The target was the propanediol utilization protein PduV, from Bacillota.

Target sequence: MKKLMLIGAVGSGKTTFVQAMMKASLKYKKTQAMEYYDTIIDTPGEYLESRRYNNALIVASCDCHMVLLFQDASSKNCLFSPNFASVFMKPVIGIVTKIDEEIKDIDYAKDCLTLAGAKKIFEISATKGLGLEELEDFLE

Starting minibinder sequence: SNEEEDEMIKYYLRIARDFLRERGREIPIEQREYLLRRTRQMLAEVENDEEMKQLAKEIIEELEKLIKEARN

The two are predicted to dock like this:
Amino acid sequence: MKKLMLIGAVGSGKTTFVQAMMKASLKYKKTQAMEYYDTIIDTPGEYLESRRYNNALIVASCDCHMVLLFQDASSKNCLFSPNFASVFMKPVIGIVTKIDEEIKDIDYAKDCLTLAGAKKIFEISATKGLGLEELEDFLE
Amino acid sequence: SNEEEDEMIKYYLRIARDFLRERGREIPIEQREYLLRRTRQMLAEVENDEEMKQLAKEIIEELEKLIKEARN
């Protein structure tokens, strides 16, 4: 069973993403490699400045196959510091959420995730179902 | 708050401890050594939370055992 570590601010769309991915997987009858995530690690963004907290995340990442960094497209601040991704010994990708919001800056959010070290970035709206099929195909 | 942060840290440490006890041999040796260094760094910064200290020590013990097993 594959586990994902989801890192992002409270309300950045992680829970909605999980629900949408489970629904999409049922629709497409995916294989065992696409097994649905039993454990979600959710981190309030304000704690990402703590070295103790970051070390705990790094250690806990031993239980996951991939780290997903969530950046809300409507946010005016980068959640993650530069090169944040480099501390993990697991693959790290970026997820720009809420791309359907009226007030947003998708390019800024992508720049935030690129600066954090994510090499692959997906743009989604879990509520509108945008971008989920490409992301699910990648996660297989 | 420091109390909320400490509770989340302990939550993650319990996840790691349980995984290491059950499936730690699945982790490549280089990752075990990295995790050990990070856990020791965290333990050095724990001040007044005895449960957090104990969790970190348990993780260190598991990783040291797993590293010894890989080297023998």

All structures and binding outcomes here were predicted by computer, not measured.

We begin with Ile9Asn, in the binder's first helix, where isoleucine lay against the target's Arg52, Tyr53 and Ala56. For this binder, the substitution was predicted to hinder binding severely. Asparagine still reached Tyr53 and Ala56 but not Arg52, and the binder's Glu5 lost its links to target Tyr47, Ser50 and Arg52. A polar amide probably made a poor substitute for hydrophobic packing.

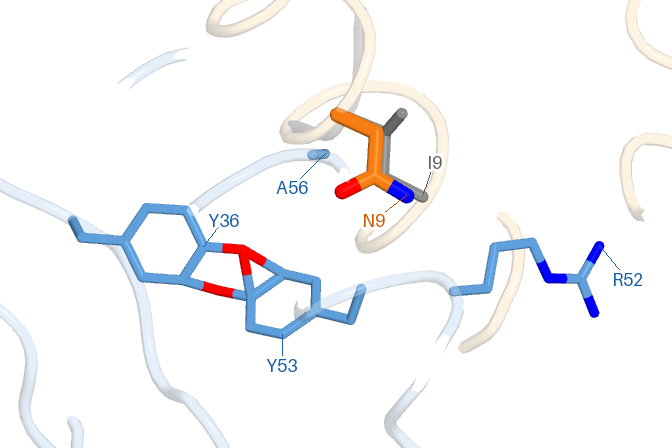
Ile9Asn is shown with the old binder laid onto the new pose, the old side chain gray, the new one orange, and target Tyr36, Arg52, Tyr53 and Ala56 blue. These views use one predicted model apiece and draw its polar contacts as dashes; some don't hold up in repeat predictions, and the text doesn't count them.

The second round paired Glu5Phe in the first helix with Glu45Trp in the second. Glu5 had touched target Tyr47 and Tyr53, hydrogen-bonded to Ser50 and formed a salt bridge with Arg52, while Glu45 had touched Arg52 and paired with Arg51. Scoring suggested much poorer binding than the baseline, the best design so far. Phenylalanine kept only Tyr47, and tryptophan only Arg51. Stripping both acids from an arginine-rich patch may have been costly, as may the added bulk.

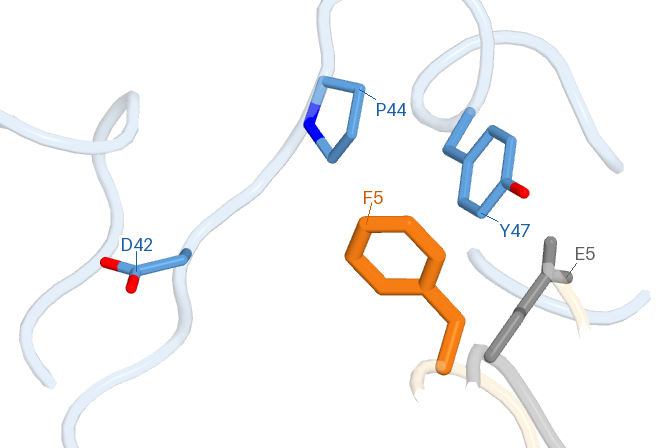
Glu5Phe is shown near target Asp42, Pro44 and Tyr47, with the old binder laid onto the new pose.

Next came Tyr12Ser and Arg38Tyr. From the first helix, Tyr12 had nestled among target Ile41, Tyr53, Ala56, Leu57 and Ala60, hydrogen-bonding to Tyr53. From the second, Arg38 had touched Ile58 and hydrogen-bonded to Asn55. Set against the baseline, the variant's computed binding was far inferior. It could not be placed reliably on the target. Losing the tyrosine's broad packing was a plausible cause, though neither substitution was tried alone.

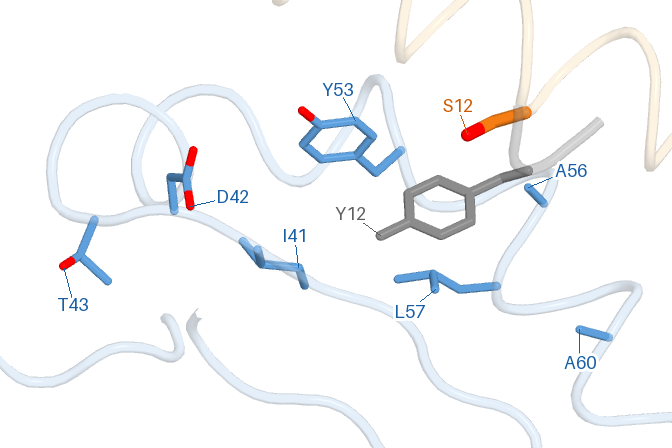
Tyr12Ser is shown among target Ile41, Tyr53, Ala56, Leu57 and Ala60.

Thr39Phe changed a second-helix residue that only grazed target Val59. With this substitution made, the baseline was expected to be the better binder. The ring reached target Asn55 and Val59, and binder Arg23 gained a salt bridge to target Asp63. However, binder Glu26 also approached that acid, and binder Glu5 lost its polar links. The bulky ring may have shifted how the binder sat.

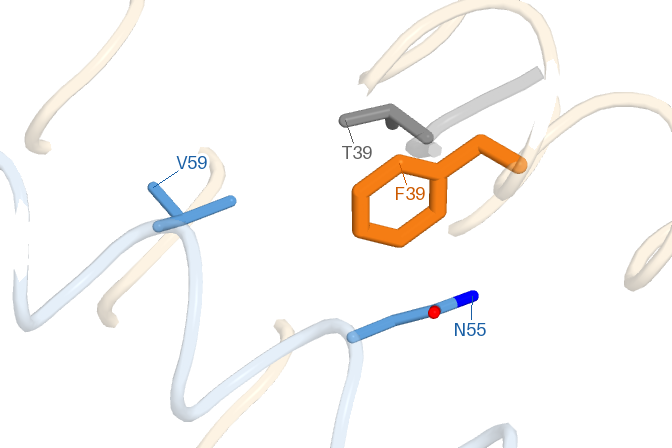
Thr39Phe is shown beside target Asn55 and Val59.

One turn earlier in that helix, Leu35Trp replaced a leucine resting on target Ile58 and Val59. It was predicted to hinder binding greatly. No dependable bound arrangement emerged, so it is only an inference that tryptophan was too large for this hydrophobic spot.

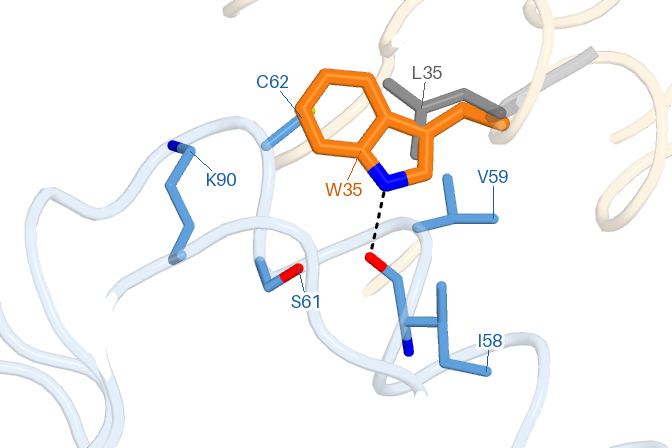
Leu35Trp is shown with target Ile58, Val59, Ser61, Cys62 and Lys90.

The sixth round combined Ala16Trp, where the first helix met target Val59, with Gln31Trp, where the second met target Met89. Scoring the pair suggested far poorer binding. The binder's placement was again uncertain. Either large ring could have held the helices away from the target.

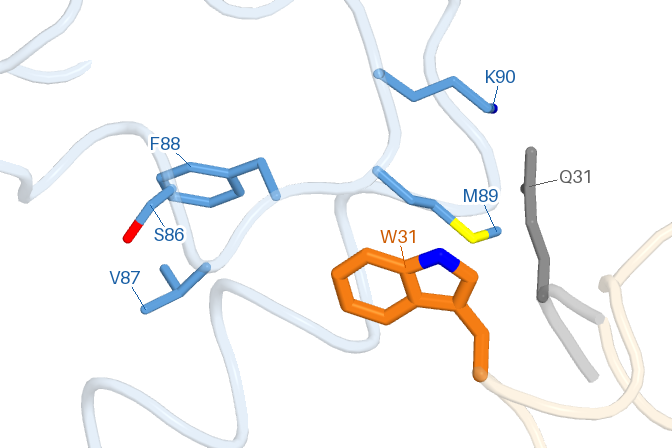
Gln31Trp is shown beside the target stretch from Ser86 to Lys90.

Ile9Asp returned to the isoleucine that lay against target Arg52, Tyr53 and Ala56. Compared with the baseline, its modelled binding was greatly inferior, with no trustworthy structure to inspect. An acid might have seemed a natural partner for Arg52, but both polar replacements pointed toward a need for hydrophobic packing here.

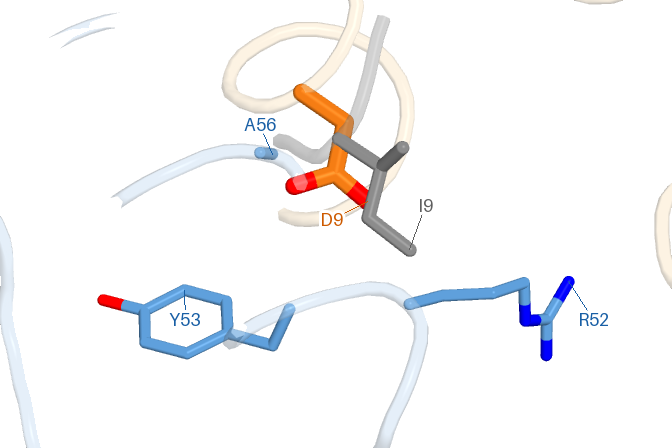
Ile9Asp is shown with target Arg52, Tyr53 and Ala56.

Ser1Phe and Val46Asp altered two binder loop residues that just brushed target Tyr47 and Arg52, respectively. With both in place, the baseline was expected to remain much the better binder. Phenylalanine still hardly reached Tyr47, and aspartate found no lasting partner. Binder Tyr12 lost target Ala56, and binder Met42 lost target Arg52, but these modest changes did not explain so large a drop.

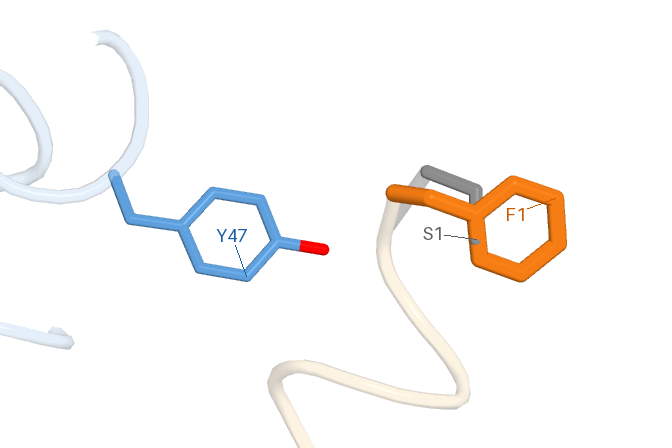
Ser1Phe is shown near target Tyr47.

Arg38Val, still made on the starting design, replaced the second-helix arginine that touched target Asn55 and Ile58 and hydrogen-bonded to the former. For this binder, it was predicted to help binding, and the variant became the baseline. Valine gave up the hydrogen bond but kept both neighbours and added Val59. Elsewhere, binder Leu13 reached Val59 and binder Gln31 hydrogen-bonded to the backbone of target Met89, although some packing around target Arg51 and Arg52 disappeared. A compact nonpolar side chain probably suited Ile58 and Val59 better than a long, charged one.

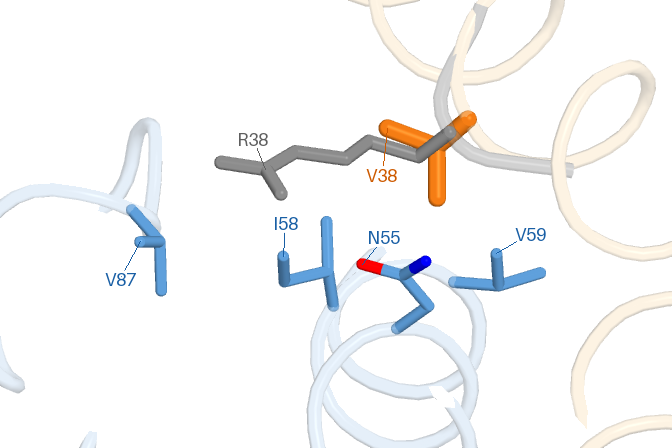
Arg38Val is shown with target Asn55, Ile58, Val59 and Val87.

Onto that design went Phe19Ala and Gln31Glu. Phe19, in the first helix, had leaned on target Cys62 and Asp63, while Gln31 had touched Met89 and bonded to its backbone. Scoring suggested better binding, and both substitutions joined Val38 in the baseline. Glu31 stayed against Met89 and traded the hydrogen bond for a salt bridge with target Lys90. Ala19 kept only Asp63, while binder Ile27 reached Cys62 and binder Arg23 paired with Asp63, despite nearing the like charge of target Lys3. The gain may have come from the new acid, the room left by the ring, or both.

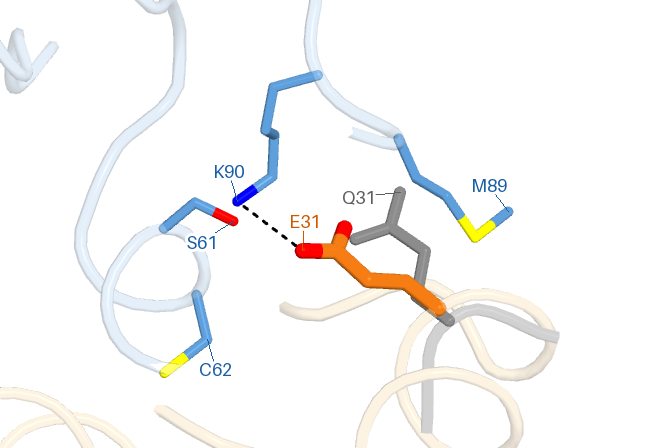
Gln31Glu is shown with target Ser61, Cys62, Met89 and Lys90.

Ile27Val then shortened the binder loop residue lying against target Cys62. Set against the baseline, its predicted binding was indistinguishable, and it was not kept. Valine preserved that contact, which apparently sufficed, even though binder Ile15 slipped off target Asp63.

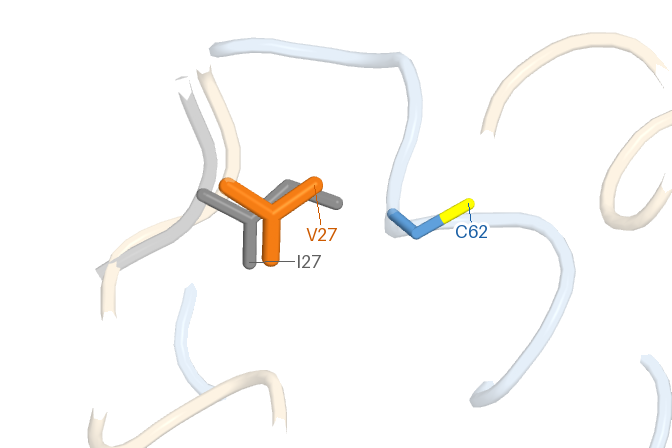
Ile27Val is shown beside target Cys62.

Glu5Gln revisited the first-helix acid that touched target Tyr47 and Tyr53, bonded to Ser50 and paired with Arg52. With this substitution, the baseline was expected to be roughly matched, so glutamate stayed. Glutamine retained everything except the salt bridge, suggesting that shape and hydrogen bonding mattered more here than charge.

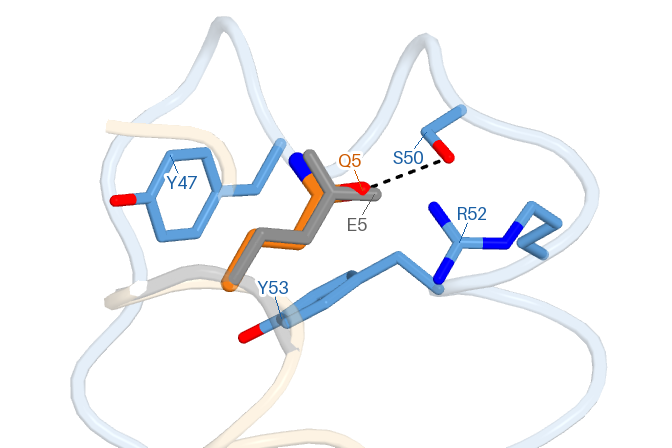
Glu5Gln is shown with target Tyr47, Ser50, Arg52 and Tyr53.

The next round joined Ala16Gly, at the alanine touching target Val59, to Arg37Met, at a second-helix position without a regular target partner. The pair was predicted to be about neutral for binding and was not carried forward. Glycine only skimmed target Val59, Ala60 and Cys62, and methionine remained unengaged. Binder Val38 and Ile59 lost target Val59, perhaps offset by binder Leu13 and Ile15 settling against target Ala56 and Ala60.

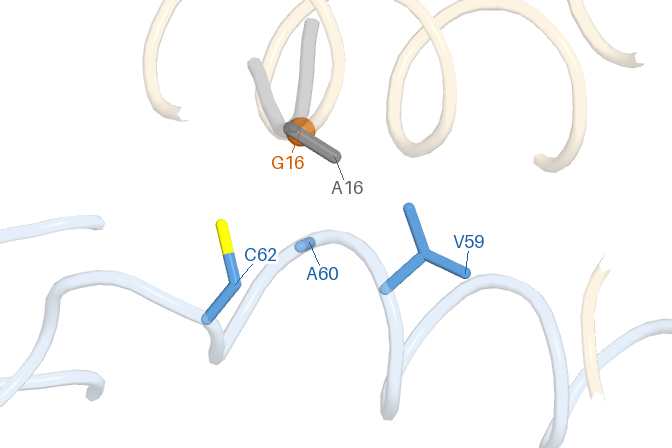
Ala16Gly is shown near target Val59, Ala60 and Cys62.

Leu20Phe and Met42Arg followed. Leu20, in the first helix, had touched target Cys62, and Met42, in the second, had covered target Asn55 and Ala56. Scoring the pair suggested poorer binding. Phenylalanine added target Val59, while arginine kept only Asn55. Binder Glu47 gained a salt bridge with target Arg52, but binder Tyr12 lost target Ile41. Crowding by the ring, or a positive charge near the target's arginines, could have been responsible.

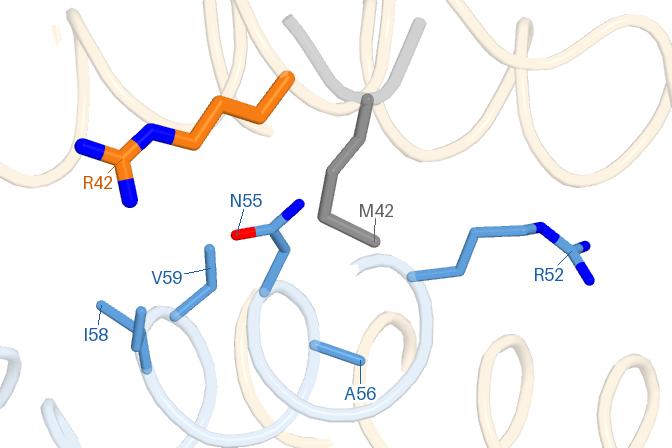
Met42Arg is shown with target Arg52, Asn55, Ala56, Ile58 and Val59.

Leu20Tyr changed that same neighbour of target Cys62, alongside Glu30Met, at a second-helix residue in glancing contact with target Met89. Against the baseline, the variant's computed binding was inferior. Tyrosine touched target Val59 and Cys62 and hydrogen-bonded to the Val59 backbone, while methionine made no persistent contact. Binder Tyr12 lost its hydrogen bond to target Tyr53, and binder Val38 lost target Ile58. Both aromatics at position 20 thus coincided with disturbance around Tyr12, hinting at excess bulk, though neither was tested alone.

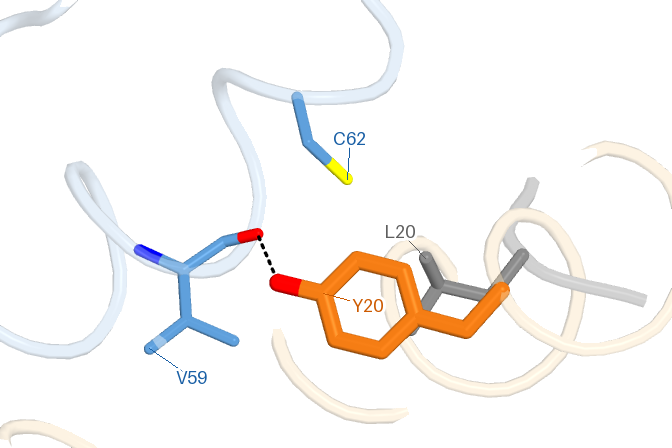
Leu20Tyr is shown beside target Val59 and Cys62.

Tyr11Arg, at a first-helix position with no stable target contact, came with Thr39Val, at the threonine grazing target Val59. With both made, the variant was expected to roughly match the baseline, which stayed unchanged. Arginine hydrogen-bonded to the backbone of target Ile40 and the new valine settled onto Val59, but binder Val38 lost target Ile58. Gains and losses may have cancelled, and position 39 seemed to accommodate valine more readily than phenylalanine.

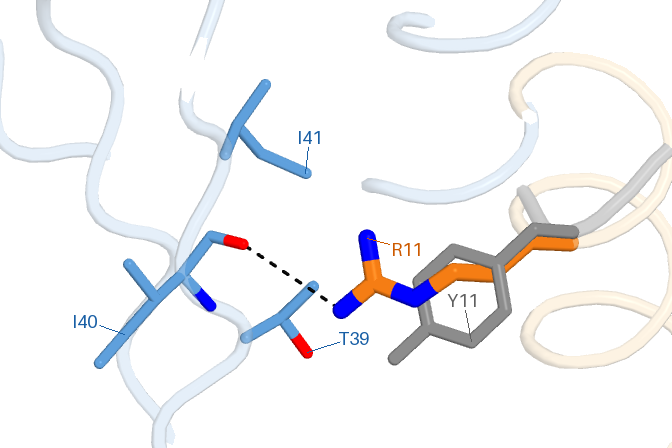
Tyr11Arg is shown with target Thr39, Ile40 and Ile41.

Glu30Ile replaced only the glutamate at the edge of target Met89. For this binder, it was predicted to be essentially neutral and was not adopted. Isoleucine made fuller contact with Met89, but extra packing at this rim apparently counted for little.

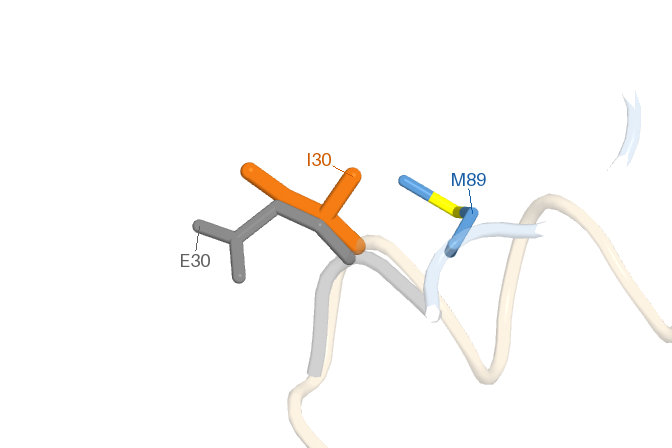
Glu30Ile is shown beside target Met89.

The best design overall came from the tenth round and carried Phe19Ala, Gln31Glu and Arg38Val. It was predicted to bind far better than the start, with a confidently modelled interface.

Final sequence: SNEEEDEMIKYYLRIARDALRERGREIPIEEREYLLRVTRQMLAEVENDEEMKQLAKEIIEELEKLIKEARN

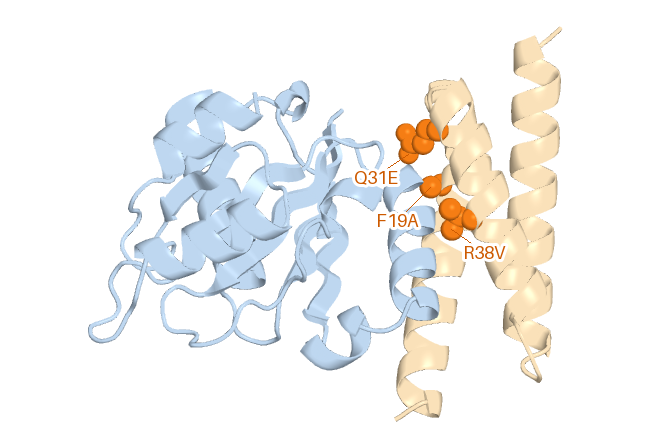
The whole final complex is shown with the target pale blue, the binder pale orange, and the side chains that differ from the start as orange spheres.

What, then, did PduV want from a binder? The predictions favored two helices laying nonpolar side chains along the target surface from Tyr53 to Cys62. On the binder's first helix, that meant a hydrophobic Ile9 and probably the broad aromatic ring of Tyr12, with a small residue at 16 and leucine at 20. On the second, it meant Leu35, a compact Val38 and probably an uncharged Met42. Binder Tyr34 also covered target Ile58, Val87 and Met89, but was never varied.

Around that core, the favored design placed complementary charges: binder Glu5 and Asp6 by target Arg52, Glu45 by target Arg51, Arg23 by target Asp63, and Glu31 by target Lys90. Glutamine served about as well at position 5, and the benefit of Glu31 was seen only together with Ala19. The predictions argued against asparagine or aspartate at 9, tryptophan at 35 and phenylalanine at 39. Less certainly, because the substitutions came in pairs, they also disfavored shrinking Tyr12, placing a charge at 42 or 46, and adding large rings elsewhere along the binding face.